User: Which surface of Mediator of RNA polymerase II transcription subunit 11 does this 89-residue minibinder cover?

Target: MANERLRVLEDVEKEIASVLQCAGNIVLELSKDKTNASFLDRQLIQFQTSVNRVESELTSQIRYLTQVKRTTVVLVCERQQFQQQSCSA

Starting binder: QSEEAEKLADSIRALAAKRAEVPGDDDGEAQEAIDKAVAVAADALADPAKRLINKYLISVEAIVKLIEEGDGDDDDDDDEEVELIEALQ

Predicted complex (target, then binder):
């Protein structure tokens, strides 16, 4: 059970690395004298897609972990207020 | 949120199109303006990446606490549950 969750987190880590790679590729391409518009557009699409995918996957995993903890009681209502907490610093 | 990502992508595409119109000369004022715009774009790309990394770290902490509870020690099953819920908020 816990090993399965660690595998999911490992996959998410790889996708986050892809997000960072796309961001780096975009910045590097913008720094060139002559930009390849098709390459830049593909990197932008990939960046947006990967960001959305990772965010959805992490949200789903957090909900699953909350539900596993509470086998007899329905999920507690600490819902979407989560996103404000750790980025404010 | 995807709306903010689309605005960022549109701004980066506009920057790339504007850069393609600039001649390739080593004009210091044109190059300085490009460098500033690239730095702004890099900062804007970093914001969503930081959010994903923070959520990932919170998920890792949650799973580590679950593993510690499932490690065969039964002396602390109440306190860890409260801490996990608060971290998800």
């Amino acid at each position: 059970m816990a090993n399965e969750r660690l595998r999911v987190l490992e996959d998410v880590e790889k996708e986050i690395a892809s997000v960072l790679q796309c961001a780096g590729n975009i910045v590097l391409e913008l720094s060139k004298d002559k930009t390849n518009a098709s390459f830049l557009d593909r990197q932008l699409i990939q960046f947006q897609t990967s960001v959305n995918r990772v965010e959805s996957e992490l949200t789903s995993q957090i909900r699953y972990l909350t539900q596993v903890k509470r086998t007899t009681v329905v999920l507690v209502c600490e819902r979407q207020q989560f996103q404000q907490q750790s980025c404010s610093a | 949120q995807s709306e903010e990502a689309e605005k960022l992508a549109d701004s980066i595409r506009a920057l790339a199109a504007k850069r393609a119109e600039v001649p390739g000369d080593d004009d210091g004022e044109a190059q300085e303006a490009i460098d500033k715009a690239v730095a702004v774009a890099a900062d804007a790309l970093a914001d969503p990446a930081k959010r994903l990394i923070n959520k990932y770290l919170i998920s890792v902490e949650a799973i580590v606490k679950l593993i510690e509870e499932g490690d065969g020690d039964d002396d602390d099953d109440d306190d860890e549950e409260v801490e996990l819920i608060e971290a998800l908020q």

Expert: It covers a long, largely hydrophobic face of the target's helices, bordered by charged residues. All structures and effects on binding here are computed, not measured.

User: Would you keep the A5H+R19Q+V38K+Y56I variant or drop it?

Expert: Drop it; predicted binding suffers greatly. Binder Y56 packs against target L9, E13, I16 and L58, while binder R19 and V38 meet target L30. The variant has no reliable pose, and no single mutation can be blamed.

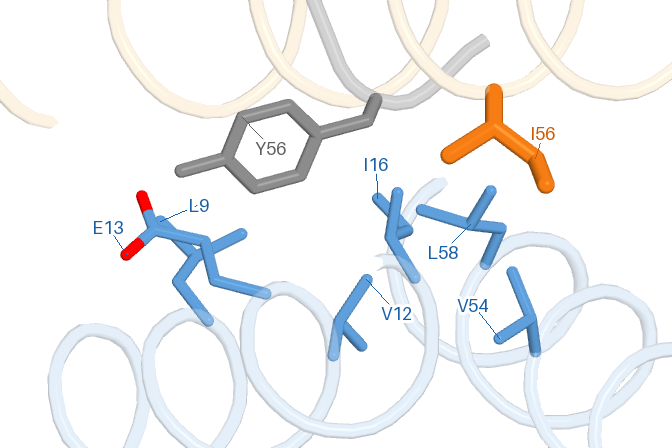
Y56I beside target L9, E13, I16 and L58, with the old side chain gray, the new orange and target residues blue. Each close-up shows one of several predicted models, with close polar atoms joined by dashes; the description keeps to bonds found in a majority of the models.

User: With A9L+R51E, would binding suffer?

Expert: Yes, it is predicted to. Binder A9 only grazes target L44 and Q48, and binder R51 has no lasting contact. Leucine may be too bulky, but the new pose is uncertain.

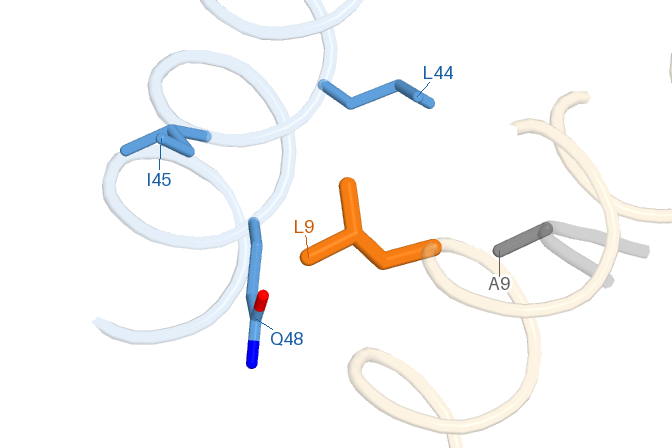
A9L near target L44, I45 and Q48.

User: Would A42G tighten or loosen the grip?

Expert: Neither, the prediction suggests. Glycine gives up most of alanine's contact with target V27, perhaps offset by binder I34 and V38 reaching target S31. The starting design remains the current lead.

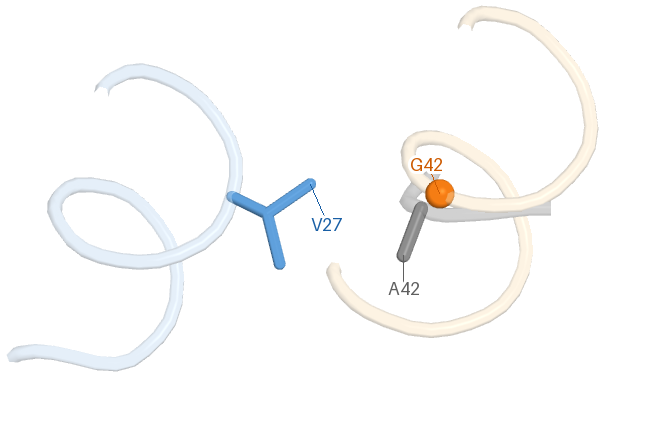
A42G facing target V27.

User: How does I12V+L45D compare with the current lead in affinity?

Expert: It is predicted to fall far short, with no dependable pose. Binder I12 rests on target I26, L30, L40 and L44, and binder L45 on target A23, I26 and F47. Burying aspartate's charge there is probably costly, though the shorter valine could contribute.

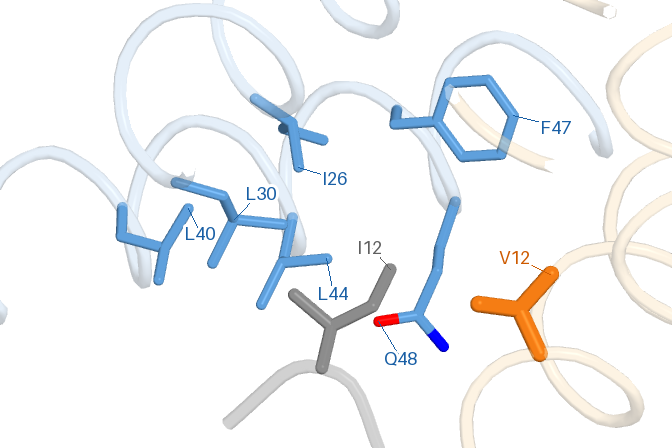
I12V overlaid on the earlier pose, with target I26, L30, L40 and L44.

User: Keep or drop Y56F+I63V+I67L+L88N?

Expert: Drop it; modelled binding weakens. Binder Y56, I63 and I67 line the target helix from A2 to I16, and binder L88 meets target I62 and T66. Their fit may be disturbed, but the variant cannot be placed confidently.

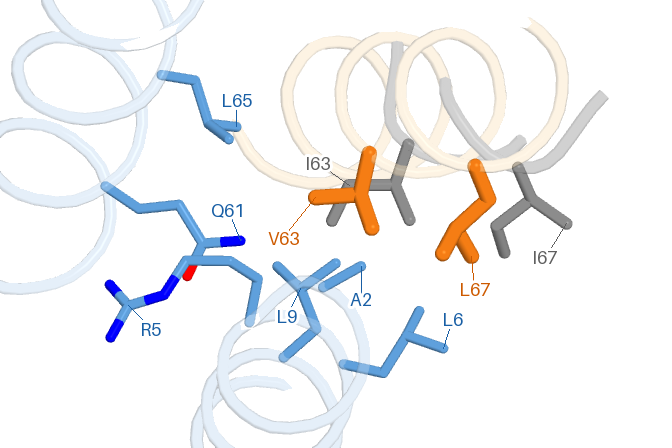
I63V+I67L near target A2, R5, L6 and L9.

User: Would Y56M+L88W hurt binding?

Expert: Yes, severely in the prediction. Methionine removes the ring lying against target I16 and L58, and tryptophan adds bulk near target I62. Either could matter; the pose is too doubtful to tell.

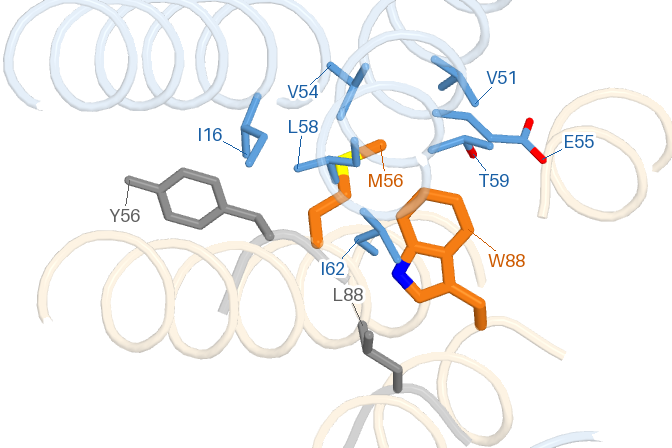
Y56M+L88W with target I16, L58, T59 and I62.

User: Would A5S+Y56K+L66D+L88M tighten or loosen the hold?

Expert: Loosen it sharply, as modelled. Binder A5 and L66 only skim the target, whereas Y56 and L88 pack against it. New charges near target L58 and L65 may be unwelcome, though no trustworthy pose confirms this.

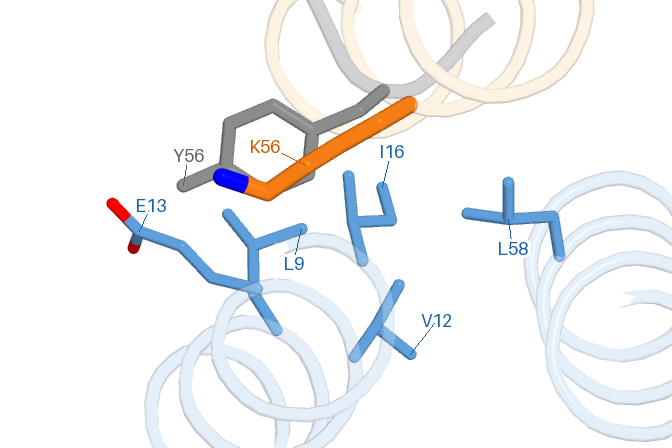
Y56K among target L9, E13, I16 and L58.

User: How does Y56H+I63E+L84I+I85L measure up to the current lead?

Expert: Its predicted affinity is far lower, and its pose unresolved. Binder I63 nestles among target R5, L6, L9 and L65, mostly greasy surroundings for glutamate. Binder Y56 changes too, as do the scarcely engaged L84 and I85, so the cause stays open.

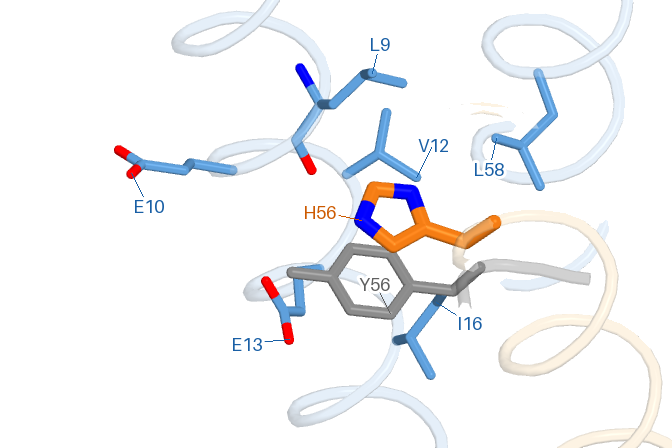
Y56H among target L9, V12, I16 and L58.

User: Would binding suffer with A16L alone?

Expert: Yes, it is expected to. Binder A16, in helix 1, lightly touches target L30, T35 and L40. No clear pose emerges with leucine, which may not fit that gap.

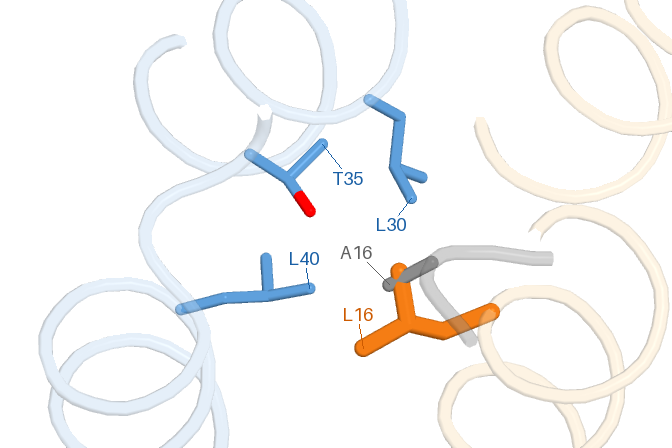
A16L near target L30, T35 and L40.

User: Would I63L+Q89F be worth keeping?

Expert: Either way; predicted binding hardly moves, so the current lead stays. Although the pose shifts, leucine retains isoleucine's contacts with target R5, L6, L9 and L65, as suits a similarly sized hydrophobe. Binder F89 finds no steady partner.

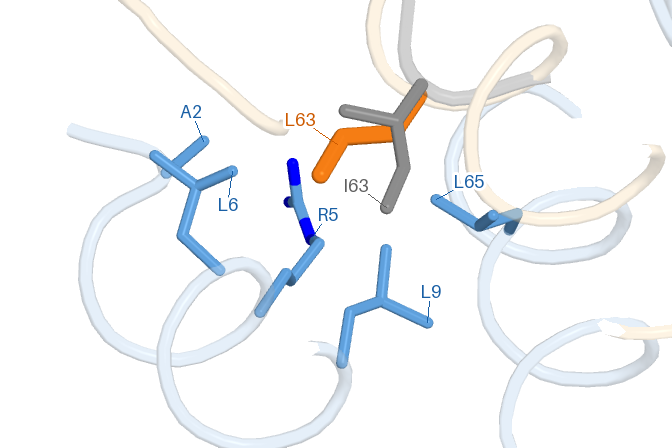
I63L with target R5, L6, L9 and L65, the old binder overlaid on the new pose.

User: Does R13K+V38T+K55F+E69N tighten or loosen the grip?

Expert: It loosens the predicted grip. Binder R13, K55 and E69 form salt bridges with target D41, E55 and K69, respectively. Removing two of those binder charges may explain the loss, but the variant's placement is unreliable.

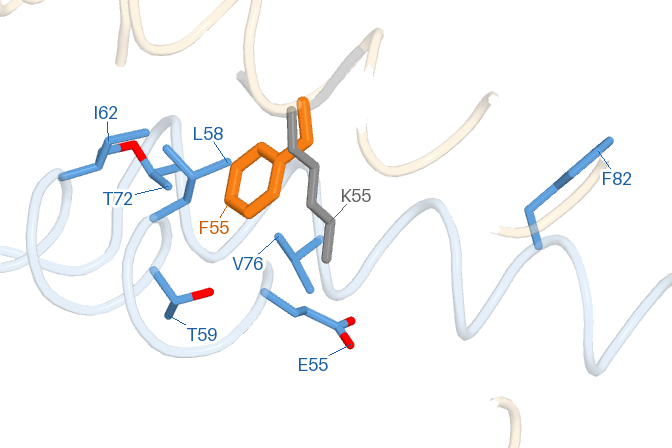
K55F near target E55, L58, T59 and I62.

User: How does R19E compare with the current lead?

Expert: It matches closely in predicted affinity and is not adopted. Arginine hydrogen-bonds to the backbone of target L30, S31 and K32 and pairs with target D33; glutamate merely leans on L30. The pose shifts, and new packing on target V19, V51 and L65 may compensate.

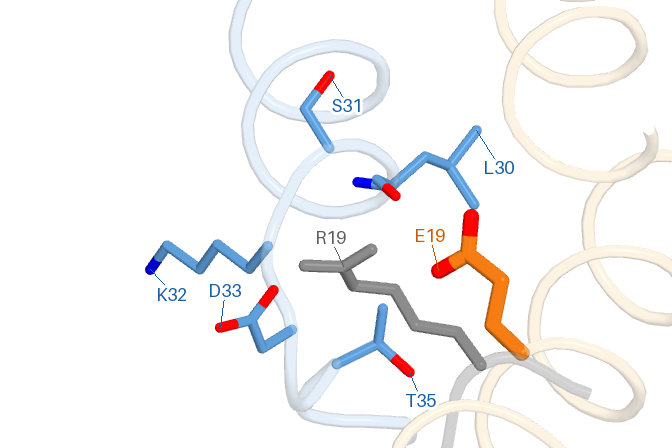
R19E beside target L30, S31, K32 and D33.

User: Would you keep I85L by itself?

Expert: Keep it; predicted binding improves, making this the current lead. In binder helix 3, isoleucine has no stable contact, whereas leucine reaches target I62, L65 and T66, plausibly because it branches farther from the backbone. Binder E81 also gains a salt bridge with target K69. The accompanying mutations apparently mask this benefit in the earlier round.

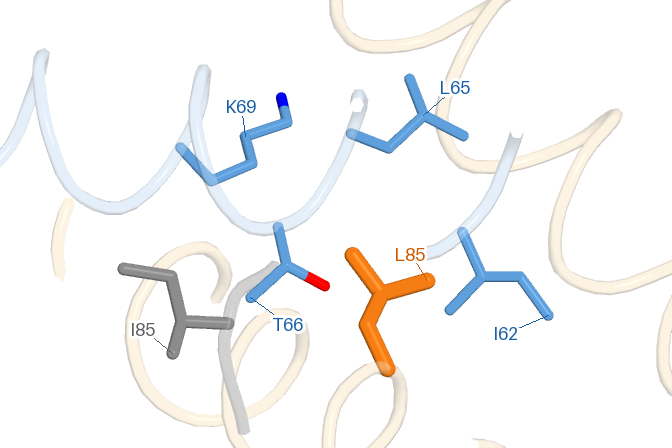
I85L with target I62, L65 and T66, the old binder overlaid on the new pose.

User: If A9V+V82D is added, does binding suffer?

Expert: Yes, in the prediction. Binder V9 gains packing on target L44 and Q48, but D82 loses valine's contacts with target K69 and R70. Binder E81 also loses its bridge to K69 while other bridges form, so the contacts give no simple explanation.

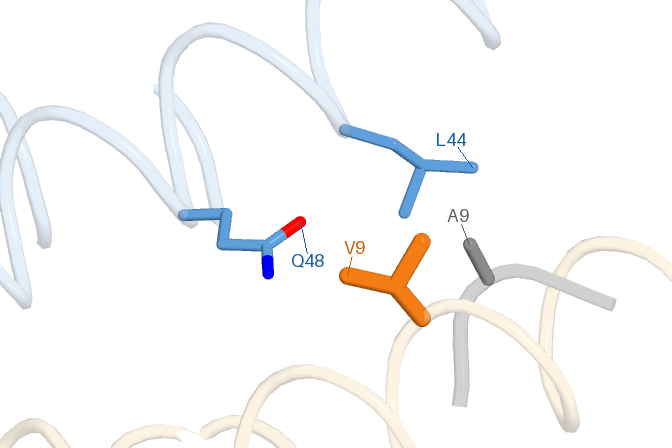
A9V facing target L44 and Q48.

User: Would R13A+Q89S tighten or loosen the hold?

Expert: Loosen it greatly, as computed. Alanine loses binder R13's salt bridge with target D41 and most contact with target L44. In the current lead, binder Q89 packs against target I62 and R63 and hydrogen-bonds to target T66; serine hardly reaches that surface. Either truncation could be responsible.

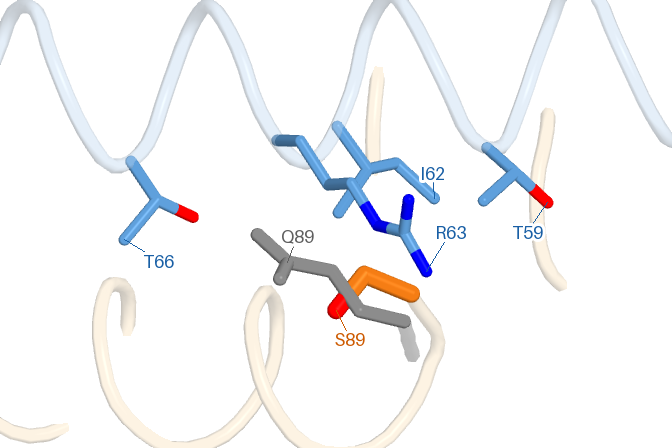
Q89S near target I62, R63 and T66.

User: How does P48I+L66Q+E81L+V82D compare in affinity?

Expert: It is predicted to outperform the current lead, and replaces it. Binder I48 keeps target F47 and adds V51. Binder Q66 trades contact with target V68 for L65 and a hydrogen bond to target R5. Binder L81 gives up a salt bridge but covers target I62, L65, T66 and K69, while binder D82 now pairs with target R70. Broader hydrophobic coverage may help, though no mutation is isolated.

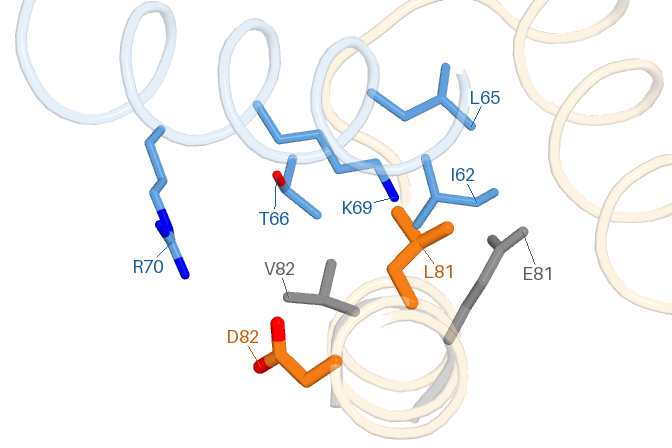
E81L+V82D with target I62, L65, K69 and R70, the old binder overlaid on the new pose.

User: Would you keep or drop A9V+R19K?

Expert: Keep it; modelled binding improves. Binder V9 packs against target L44, where alanine now meets both L44 and Q48. Binder K19 preserves hydrogen bonds to the backbone of target L30 and K32 and adds one to target T35. That may help, but the mutations arrive together, and contacts elsewhere change too.

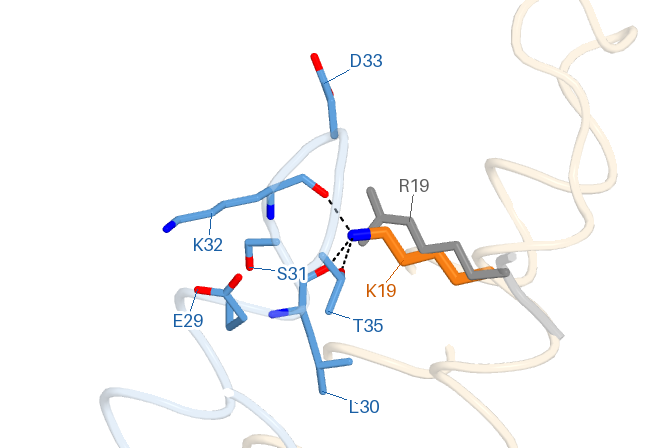
R19K beside target L30, K32 and T35.

User: Which design is best overall?

Expert: The one carrying A9V+R19K+P48I+L66Q+E81L+V82D+I85L, which has a confident modelled interface and is predicted to bind far better than the start.

Its sequence: QSEEAEKLVDSIRALAAKKAEVPGDDDGEAQEAIDKAVAVAADALADIAKRLINKYLISVEAIVKQIEEGDGDDDDDDDELDELLEALQ

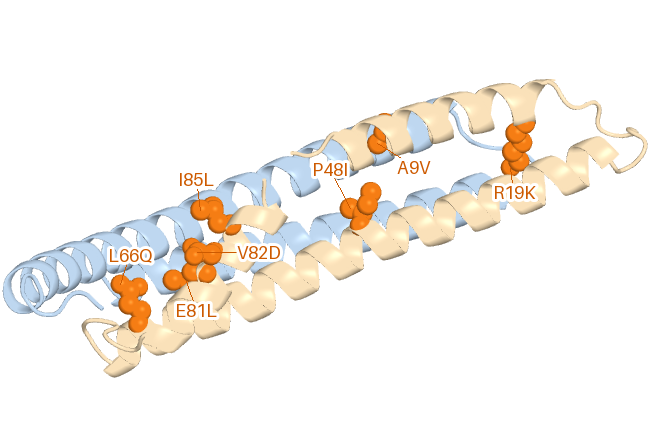
The final complex, with the target pale blue, the binder pale orange and mutated side chains as orange spheres.

User: What does this target want from a binder?

Expert: The predictions favor a long hydrophobic strip: binder I12 and L45 around target I26, binder I48 and L52 around target V51, and binder Y56 and I63 around target L9. Leucine also appears tolerated at binder position 63. On helix 3, they favor leucines at 81 and 85 near target I62, though only I85L is supported in isolation.

At the edges, they favor polar partners: binder R13 for target D41, binder Q66 for target R5, binder K19 for the target loop, and acidic residues near target K69. Position 19 is forgiving, however, and context matters, since A9V and V82D lose together yet each appears in an improved design.

The predictions argue against bulk at binder position 16 and, less directly, against charges within the hydrophobic strip, truncating R13 or replacing Y56, all changes seen only alongside other mutations.